A minibinder against fructose-6-phosphate aldolase

The starting design was a 68-residue minibinder with four helices, which sat against several strands and adjoining loops of its target, fructose-6-phosphate aldolase. All structures and binding effects described here were inferred by computation, and none was measured.

Target sequence, possibly a single domain: MGNFIIIKKMDFMYIIKVKGKAKIPDYIQIRDENFVLVAYFRADRPMKNVEKFGLDGKEEALEALIKELPFGKLQKLEL

Starting binder: DILLEMIKRFIEGVERGELTNEGLFFVAIYLQIQGLPPTEEEVIKLAKKMTKEEAKKIAEKVMKYLND

Here is the predicted structure of the unmutated complex.
């Protein structure tokens, strides 16, 4: 199989929204099932390169999920 | 609780002198709550030099912040 998507072998990912302090904004961390960092970005900026971690076509769903995420709770990413 | 399991793995990794994904997670959040940019370079710098006691304090501060 020559498809790079298959090589990820990820069962699921984790997501957490971390509340910012002072001049540091809120951030999102997405990590794989082994807690390897998949993506790390400001919660208030649209994700544009989601294909890099297997979320092609789910940009709007991800953005909506992020708006509703509770702060400080590490949970499975479900889109 | 998954965060409690991650703390355990973080502390055990520090005891072995090992840089773990769980450690990078807590250190990144720690830098963020200290008002510092949580860049990969700064996260790795701190993670490489911290003691077990520092790691426990970092985990405690992060958990308090996340639960606040």
């Amino acid at each position: 199989m020559g498809n790079f998507i298959i090589i990820k072998k990820m069962d699921f990912m984790y997501i957490i929204k971390v509340k910012g302090k002072a001049k540091i904004p809120d951030y999102i961390q997405i990590r794989d099932e082994n807690f390897v960092l998949v993506a790390y970005f400001r919660a208030d900026r649209p994700m544009k390169n989601v294909e890099k971690f297997g979320l092609d076509g789910k940009e709007e769903a991800l953005e909506a999920l992020i708006k509703e995420l509770p702060f400080g709770k590490l949970q499975k990413l479900e889109l | 609780d998954i965060l409690l399991e991650m703390i355990k793995r973080f502390i055990e990794g520090v005891e072995r002198g090992e840089l773990t994904n769980e450690g990078l997670f807590f250190v990144a959040i720690y830098l963020q709550i200290q008002g510092l940019p949580p860049t990969e370079e700064e996260v790795i710098k701190l993670a490489k030099k911290m003691t077990k006691e520092e790691a426990k304090k970092i985990a405690e501060k992060v958990m308090k912040y996340l639960n606040d």

Helix 2 made much of the interface. Its F25 lay against target I16, Q29 and R31, its I29 covered target V18, and its Q32 hydrogen-bonded to the target backbone at V18 and P25. Binder N21 met target R31, F35 and V36. On helix 1, I2, L3 and M6 shared a patch formed by target Y14, F35 and L74. Binder P38 rested on target Y40, while Y65 and L66 of helix 4 reached the region around target V18, K19 and G72. Each mutant was compared with the parent sequence, meaning the best design at that point.

The first mutant was E22->L/Y65->F/L66->Y. Binder E22 had grazed target F35, Y65 had hydrogen-bonded to the backbone of target K19, and L66 had nestled against target I16, V18 and G72. Predicted binding was weaker, and the mutations were dropped. No reliable pose emerged, so the lost hydroxyl at position 65 and crowding at position 66 were only possible explanations.

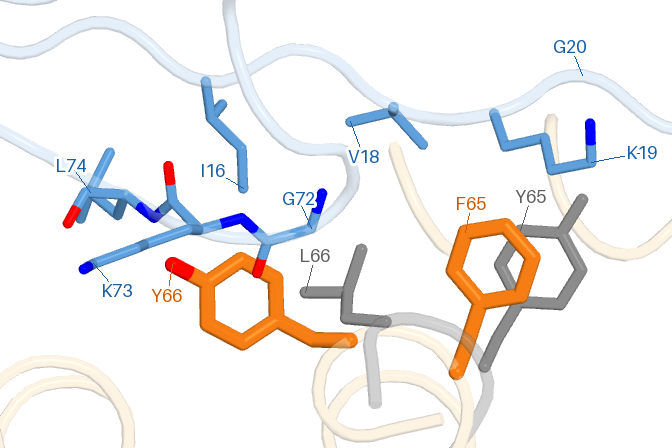
L66->Y and Y65->F are overlaid on the parent pose near target I16, V18, K19 and G72, with old side chains in gray, new ones in orange and target residues in blue. Dashes in these pictures mark polar contacts in a single prediction; the discussion ignores those that don't recur across predictions.

In F25->Y/P37->V, the binder's phenylalanine had contacted target I16, Q29 and R31, and its proline had just reached target I24. The pair was predicted to be harmful and was not kept. This mutant could not be placed with confidence either. A hydroxyl may have fitted poorly at position 25, or removing the proline may have loosened the binder's loop.

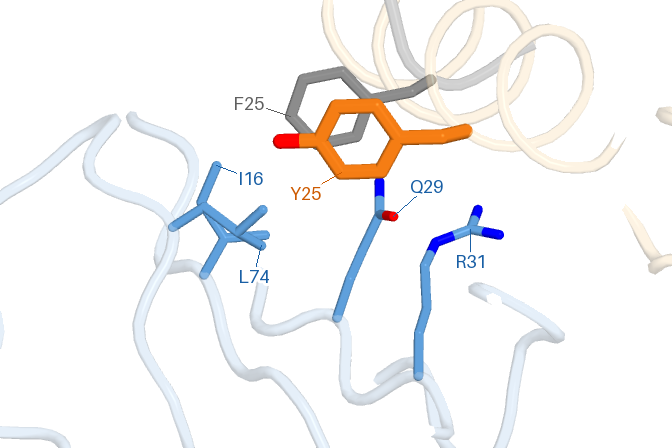
F25->Y is shown with target I16, Q29, R31 and L74.

E12->K/L24->K/V43->A changed two binder residues with no consistent target contact, along with L24, which brushed target R31. The modelled interface improved, and this mutant became the parent sequence. The contacts did not explain the gain: binder K24 still only brushed R31, K12 and A43 made no lasting contact, and binder Q32 lost its hydrogen bond to target P25.

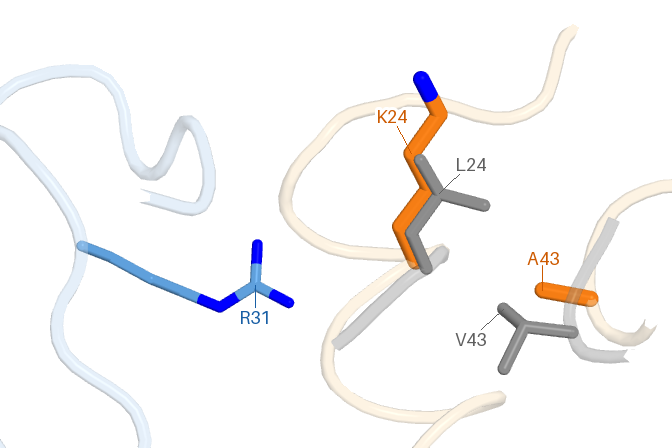
L24->K and V43->A are shown with target R31.

I29->M replaced a branched helix 2 side chain that lay on target V18. It was predicted to be harmless but no real help, so I29 stayed. Methionine covered the same valine, while contacts elsewhere were both gained and lost. Either hydrophobic shape apparently served at this position.

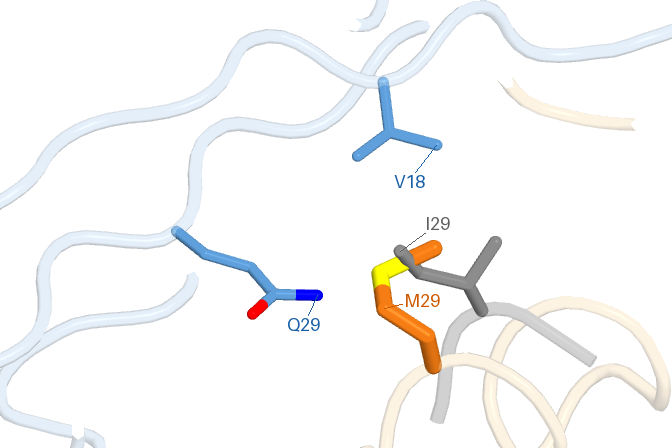
I29->M appears beside target V18 and Q29.

A28->S added a hydroxyl to a helix 2 residue that had been in marginal contact with target Q29. The mutation was predicted to be helpful and was carried forward. Serine formed hydrogen bonds with target Q29 and R31. It probably suited the site because it offered these polar side chains a partner while adding very little bulk.

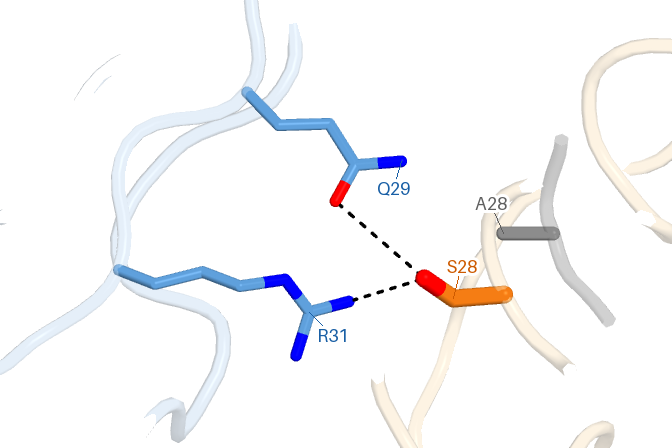
A28->S is drawn with target Q29 and R31.

Next came E22->R/F25->L/Q32->F/L66->I. In the parent sequence, E22 lay against target F35, F25 against target I16 and R31, and L66 against target I16, V18 and G72. Binder Q32 contacted target V18, Y27 and Y40 and hydrogen-bonded to target Q29. Predicted binding was much weaker, and the set was discarded. Without a dependable pose, no single mutation could be blamed, although phenylalanine at position 32 could not have made glutamine's side-chain hydrogen bond.

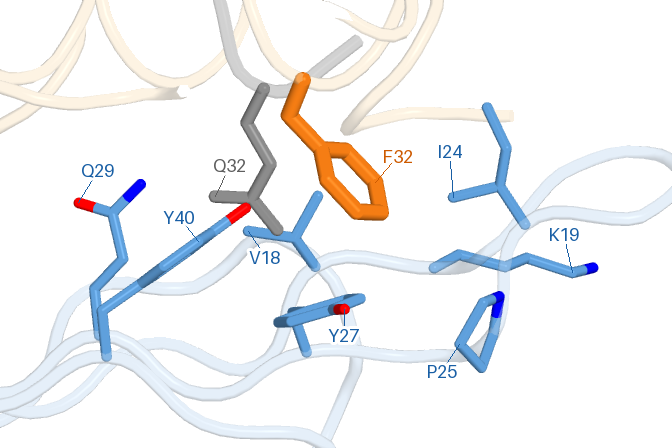
Q32->F is shown among target V18, P25, Y27, Q29 and Y40.

L66->Q put a polar amide in place of the helix 4 leucine that touched target I16, V18 and G72. The modelled interface deteriorated sharply, and leucine was retained. Glutamine hydrogen-bonded to the backbone of target G72 and contacted target K73, but no longer packed against I16 or V18. The new bond seemed a poor exchange for hydrophobic contact with that strand.

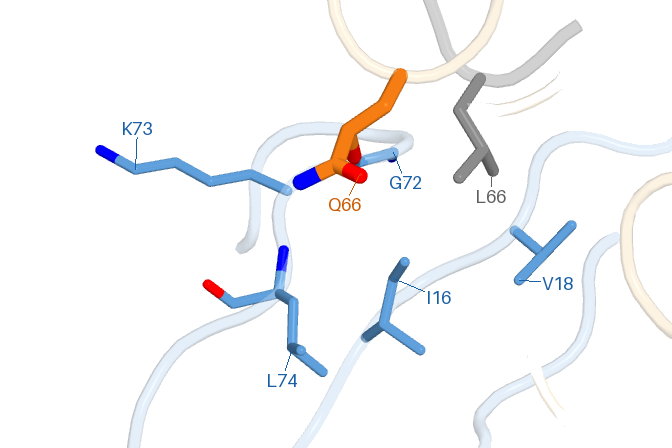
L66->Q appears with target I16, V18, G72, K73 and L74.

I7->V/L19->P/T39->S/D68->Q altered one position in helix 1 and three in the binder's loops, none of which had a persistent contact with the target. Predicted binding was stronger, and all four entered the parent sequence. Of the new residues, only S39 reached the target, lightly, at Y40, but the pose shifted. Binder N21 gained contact with target V36, S28 with target Y40, and Q32 bonded to the backbone of target V18, while helix 1 lost its contacts with target L74. The benefit may have come from this repositioning, which could not be traced to one mutation.

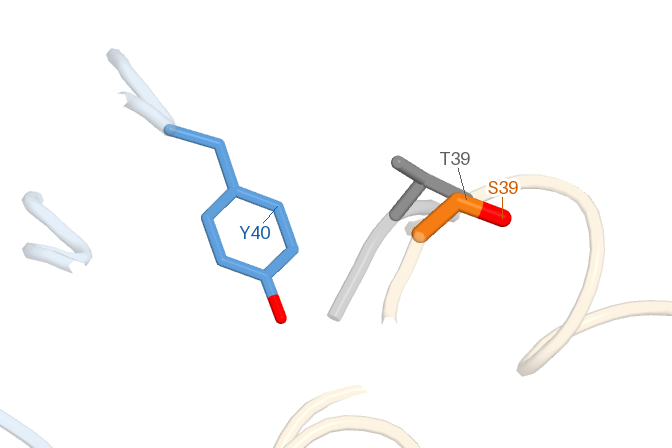
T39->S is shown near target Y40, with the earlier binder overlaid on the new pose.

K24->Y/I33->R changed two helix 2 residues with only glancing contacts, K24 with target R31 and I33 with target V18, K19 and K21. The pair was expected to help and was adopted. Binder Y24 remained at the fringe of R31, whereas R33 lay against target V18 and hydrogen-bonded to the backbone of target K19. Binder M6 also regained target L74. Arginine, with a long nonpolar stem and a hydrogen-bonding tip, was the likelier contributor, though it was not tested alone.

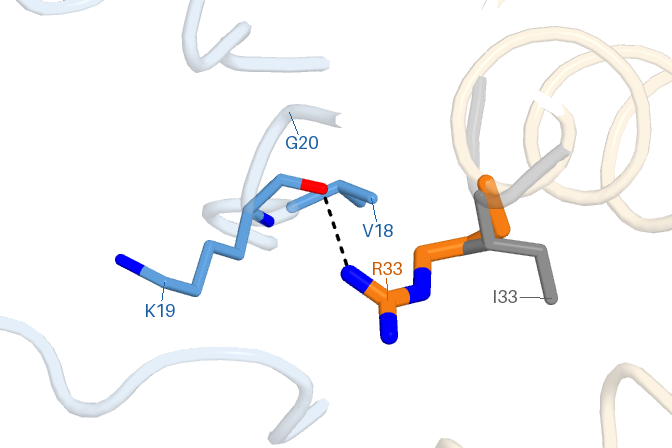
I33->R is drawn beside target V18, K19 and G20.

In M6->I/E40->M, binder M6 had touched target F35 and L74, while E40 on helix 3 had formed a salt bridge with target R31 and leaned on target L37. The combination was predicted to be very harmful and was rejected. Binder I6 kept only F35, and M40 kept only L37. Because binder I2 and L3 took over the contact with L74, the missing salt bridge looked the more probable cause.

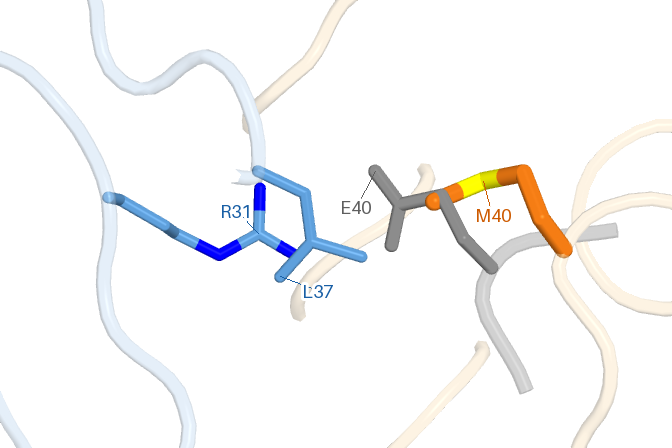
E40->M is shown with target R31 and L37.

S39->W placed a large ring at a binder loop position that had skimmed target Y40. Predicted binding was essentially unchanged, and the parent sequence stood. Tryptophan lay against target Y27 and Y40, but binder S28 and P38 lost Y40, and binder P37 lost target I24. The ring appeared to trade existing contacts for its own.

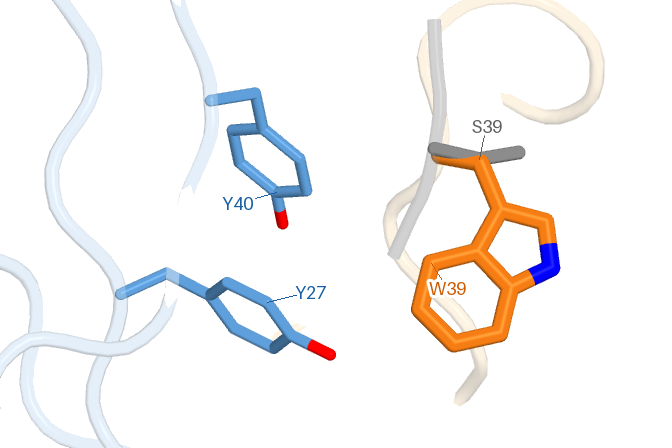
S39->W appears alongside target Y27 and Y40.

L36->I/E40->I changed a loop leucine in faint contact with target I24 and the glutamate paired with target R31. These mutations were expected to hurt considerably, and neither was kept. Binder I36 touched I24 just as faintly, while I40 contacted target L37 and Y40 without a salt bridge. Extra nonpolar contact apparently could not replace the charge pair, though an effect of position 36 was not excluded.

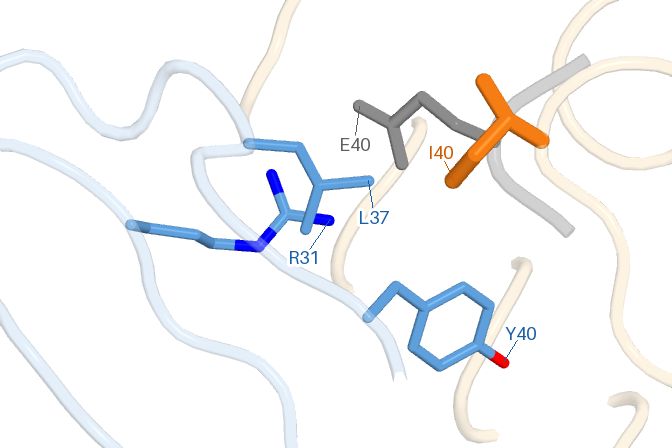
E40->I is drawn with target R31, L37 and Y40.

E40->L changed only the binder glutamate that engaged target R31 and L37. Predicted binding became far weaker, so E40 remained. Leucine found no stable contact, and new backbone hydrogen bonds from binder N21 and P38 did not make up the loss. As a single mutation, this was the clearest evidence that the glutamate mattered, most likely through its negative charge next to R31.

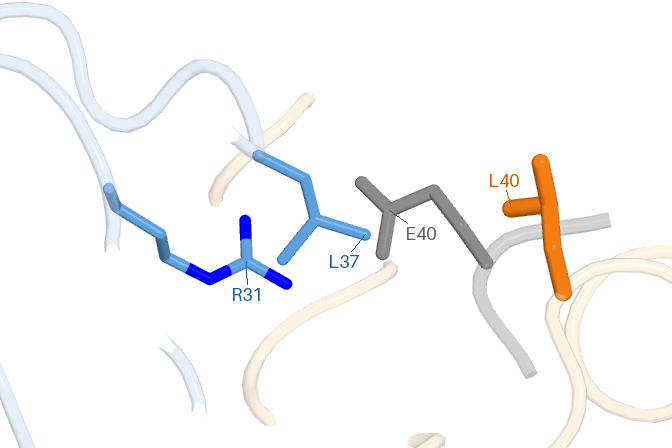
E40->L is shown near target R31 and L37.

The next mutant was E22->L/Y24->F/R33->D. Binder E22 and Y24 had lightly touched target F35 and R31, respectively, and R33 had engaged target V18 and the K19 backbone. The modelled interface deteriorated greatly, leaving the parent sequence in place. Yet each new residue found a partner: L22 met target F35, F24 met target L37 and Y40, and D33 formed a salt bridge with target K21. These gains may have been outweighed by the loss of the arginine's contacts and of binder N21's hold on target N34 and F35.

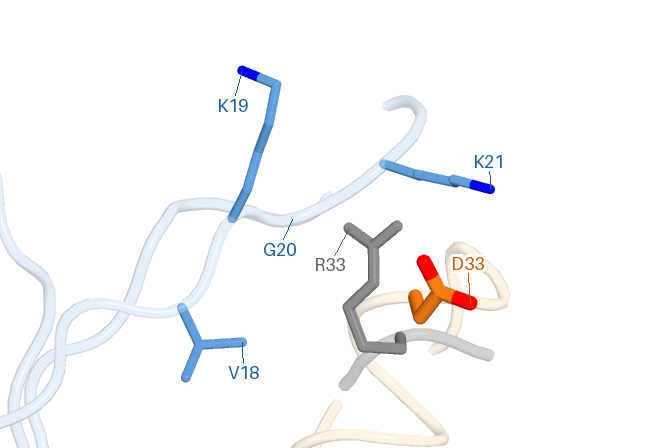
R33->D appears with target V18, K19, G20 and K21.

E22->K/Y24->Q/E40->D changed the same two residues bordering target F35 and R31, and shortened the acid that paired with R31. Together they were predicted to be strongly harmful and were set aside. Binder D40 kept the salt bridge and bonded to the backbone of target L37, K22 lay on target F35, and Q24 made only slight contacts. However, binder Q32 lost its bond to target V18, N21 lost target V36, and S28 lost target Y40. The shorter acid might have pulled helix 2 out of position, or the other mutations might have done so. In either case, preserving the salt bridge was not enough.

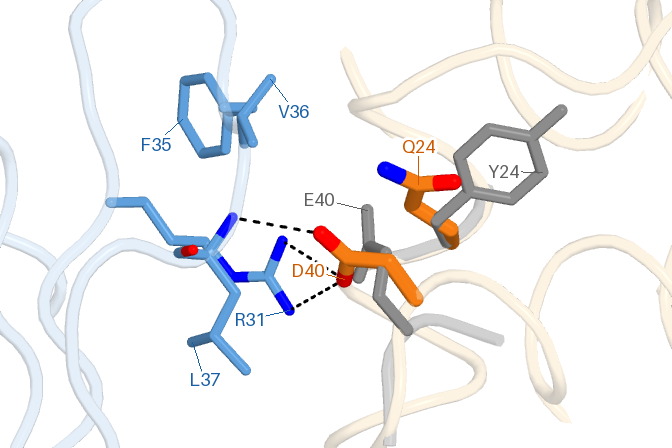
E40->D and Y24->Q are shown with target R31, F35, V36 and L37, with the earlier binder overlaid on the new pose.

In Q32->N/R33->P/L36->A, binder Q32 had hydrogen-bonded to the target backbone at V18 and P25, R33 had done so at K19, and L36 had grazed target I24. Predicted binding was substantially weaker, and the mutant was dropped. The pose moved, and although binder A36 reached target Y40, neither N32 nor P33 held a contact. Asparagine was plausibly too short to reach the backbone, and proline may have distorted helix 2 as well as removing the arginine's bond.

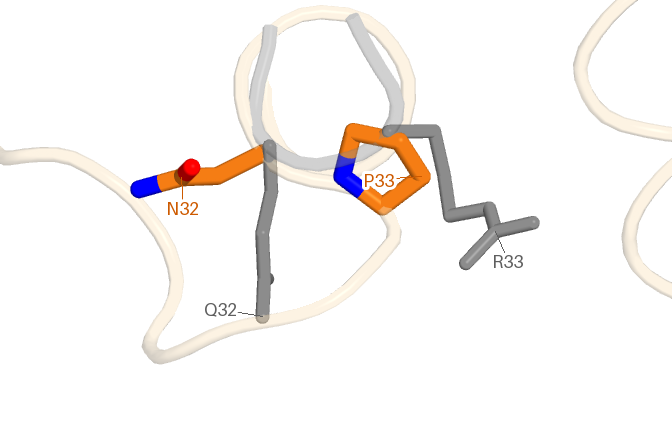
Q32->N and R33->P are shown with the earlier binder superimposed on the new pose.

M6->L/S39->M replaced the binder methionine lying on target F35 and L74 and the serine at the edge of target Y40. The pair was predicted to be harmless, with no clear gain, and was not carried forward. Binder L6 retained F35 and M39 settled against Y40, while binder S28 lost that tyrosine. These and other small exchanges seemed to cancel out.

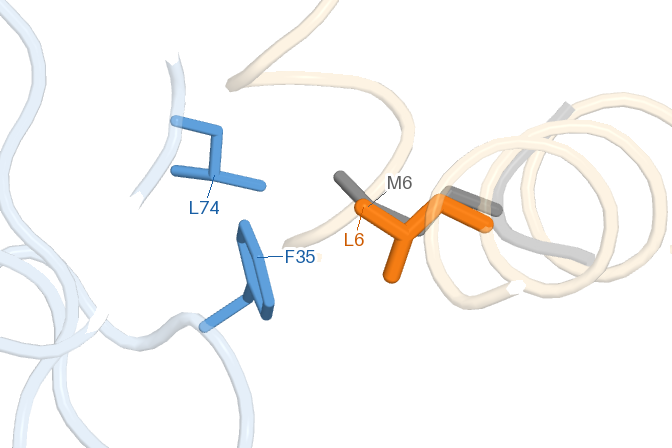
M6->L is drawn beside target F35 and L74.

In N21->H/E40->K, binder N21 had bonded to the backbone of target N34 and touched target F35 and V36, while E40 had engaged target R31 and L37. The mutations were expected to hurt severely and were rejected. There was no trustworthy pose to inspect. Repulsion between lysine and R31 was a reasonable explanation, but the bulkier histidine could also have contributed.

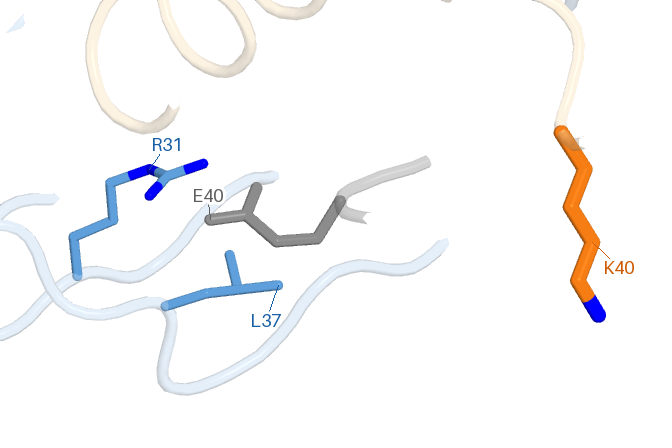
E40->K is overlaid on the parent pose near target R31 and L37.

The best design overall carried I7->V/E12->K/L19->P/L24->Y/A28->S/I33->R/T39->S/V43->A/D68->Q relative to the start. Its predicted binding was far stronger than that of the starting design, and its interface was modelled with confidence.

Final binder: DILLEMVKRFIKGVERGEPTNEGYFFVSIYLQRQGLPPSEEEAIKLAKKMTKEEAKKIAEKVMKYLNQ

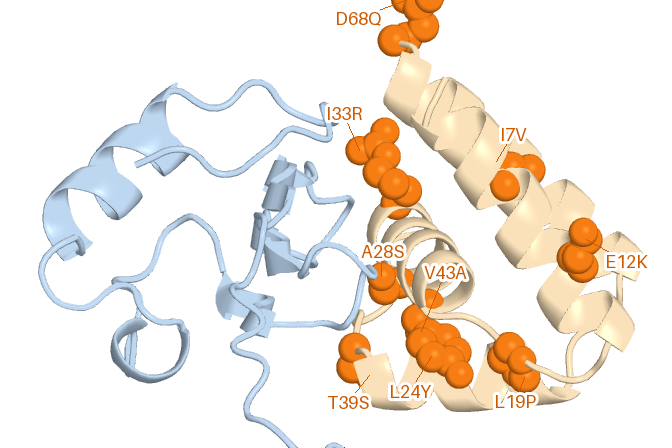
The final complex is shown with the target in pale blue, the binder in pale orange and the side chains that differ from the start as orange spheres.

Against this target, the predictions favored a helix 2 that combined hydrophobic packing with well-placed hydrogen bonds. In the final model, binder F25 covered target I16, R31 and L74, and position 29 covered target V18, where either isoleucine or methionine served. A small polar serine at 28, bonded to target Q29, was preferred to alanine. The long side chains of binder Q32 and R33 reached the target backbone at V18, P25 and K19, and binder N21 reached it at N34. Positions 21, 25, 32 and 33 were changed only alongside others, so their individual requirements remained less certain.

Outside that helix, single mutations supported a glutamate at binder position 40, facing target R31, and a hydrophobic leucine at 66, near target G72. Binder I2 and M6 supplied nonpolar contact around target F35, P37 and P38 rested on target I24, Y27 and Y40, and Y65 bonded to the target backbone at K19 and G72. Position 39 accepted larger side chains without benefit. The predictions argued against a nonpolar or positive residue at 40, a polar amide at 66, and combinations that removed the hydrogen bonds made from positions 32 and 33, even when the replacements made new contacts of their own.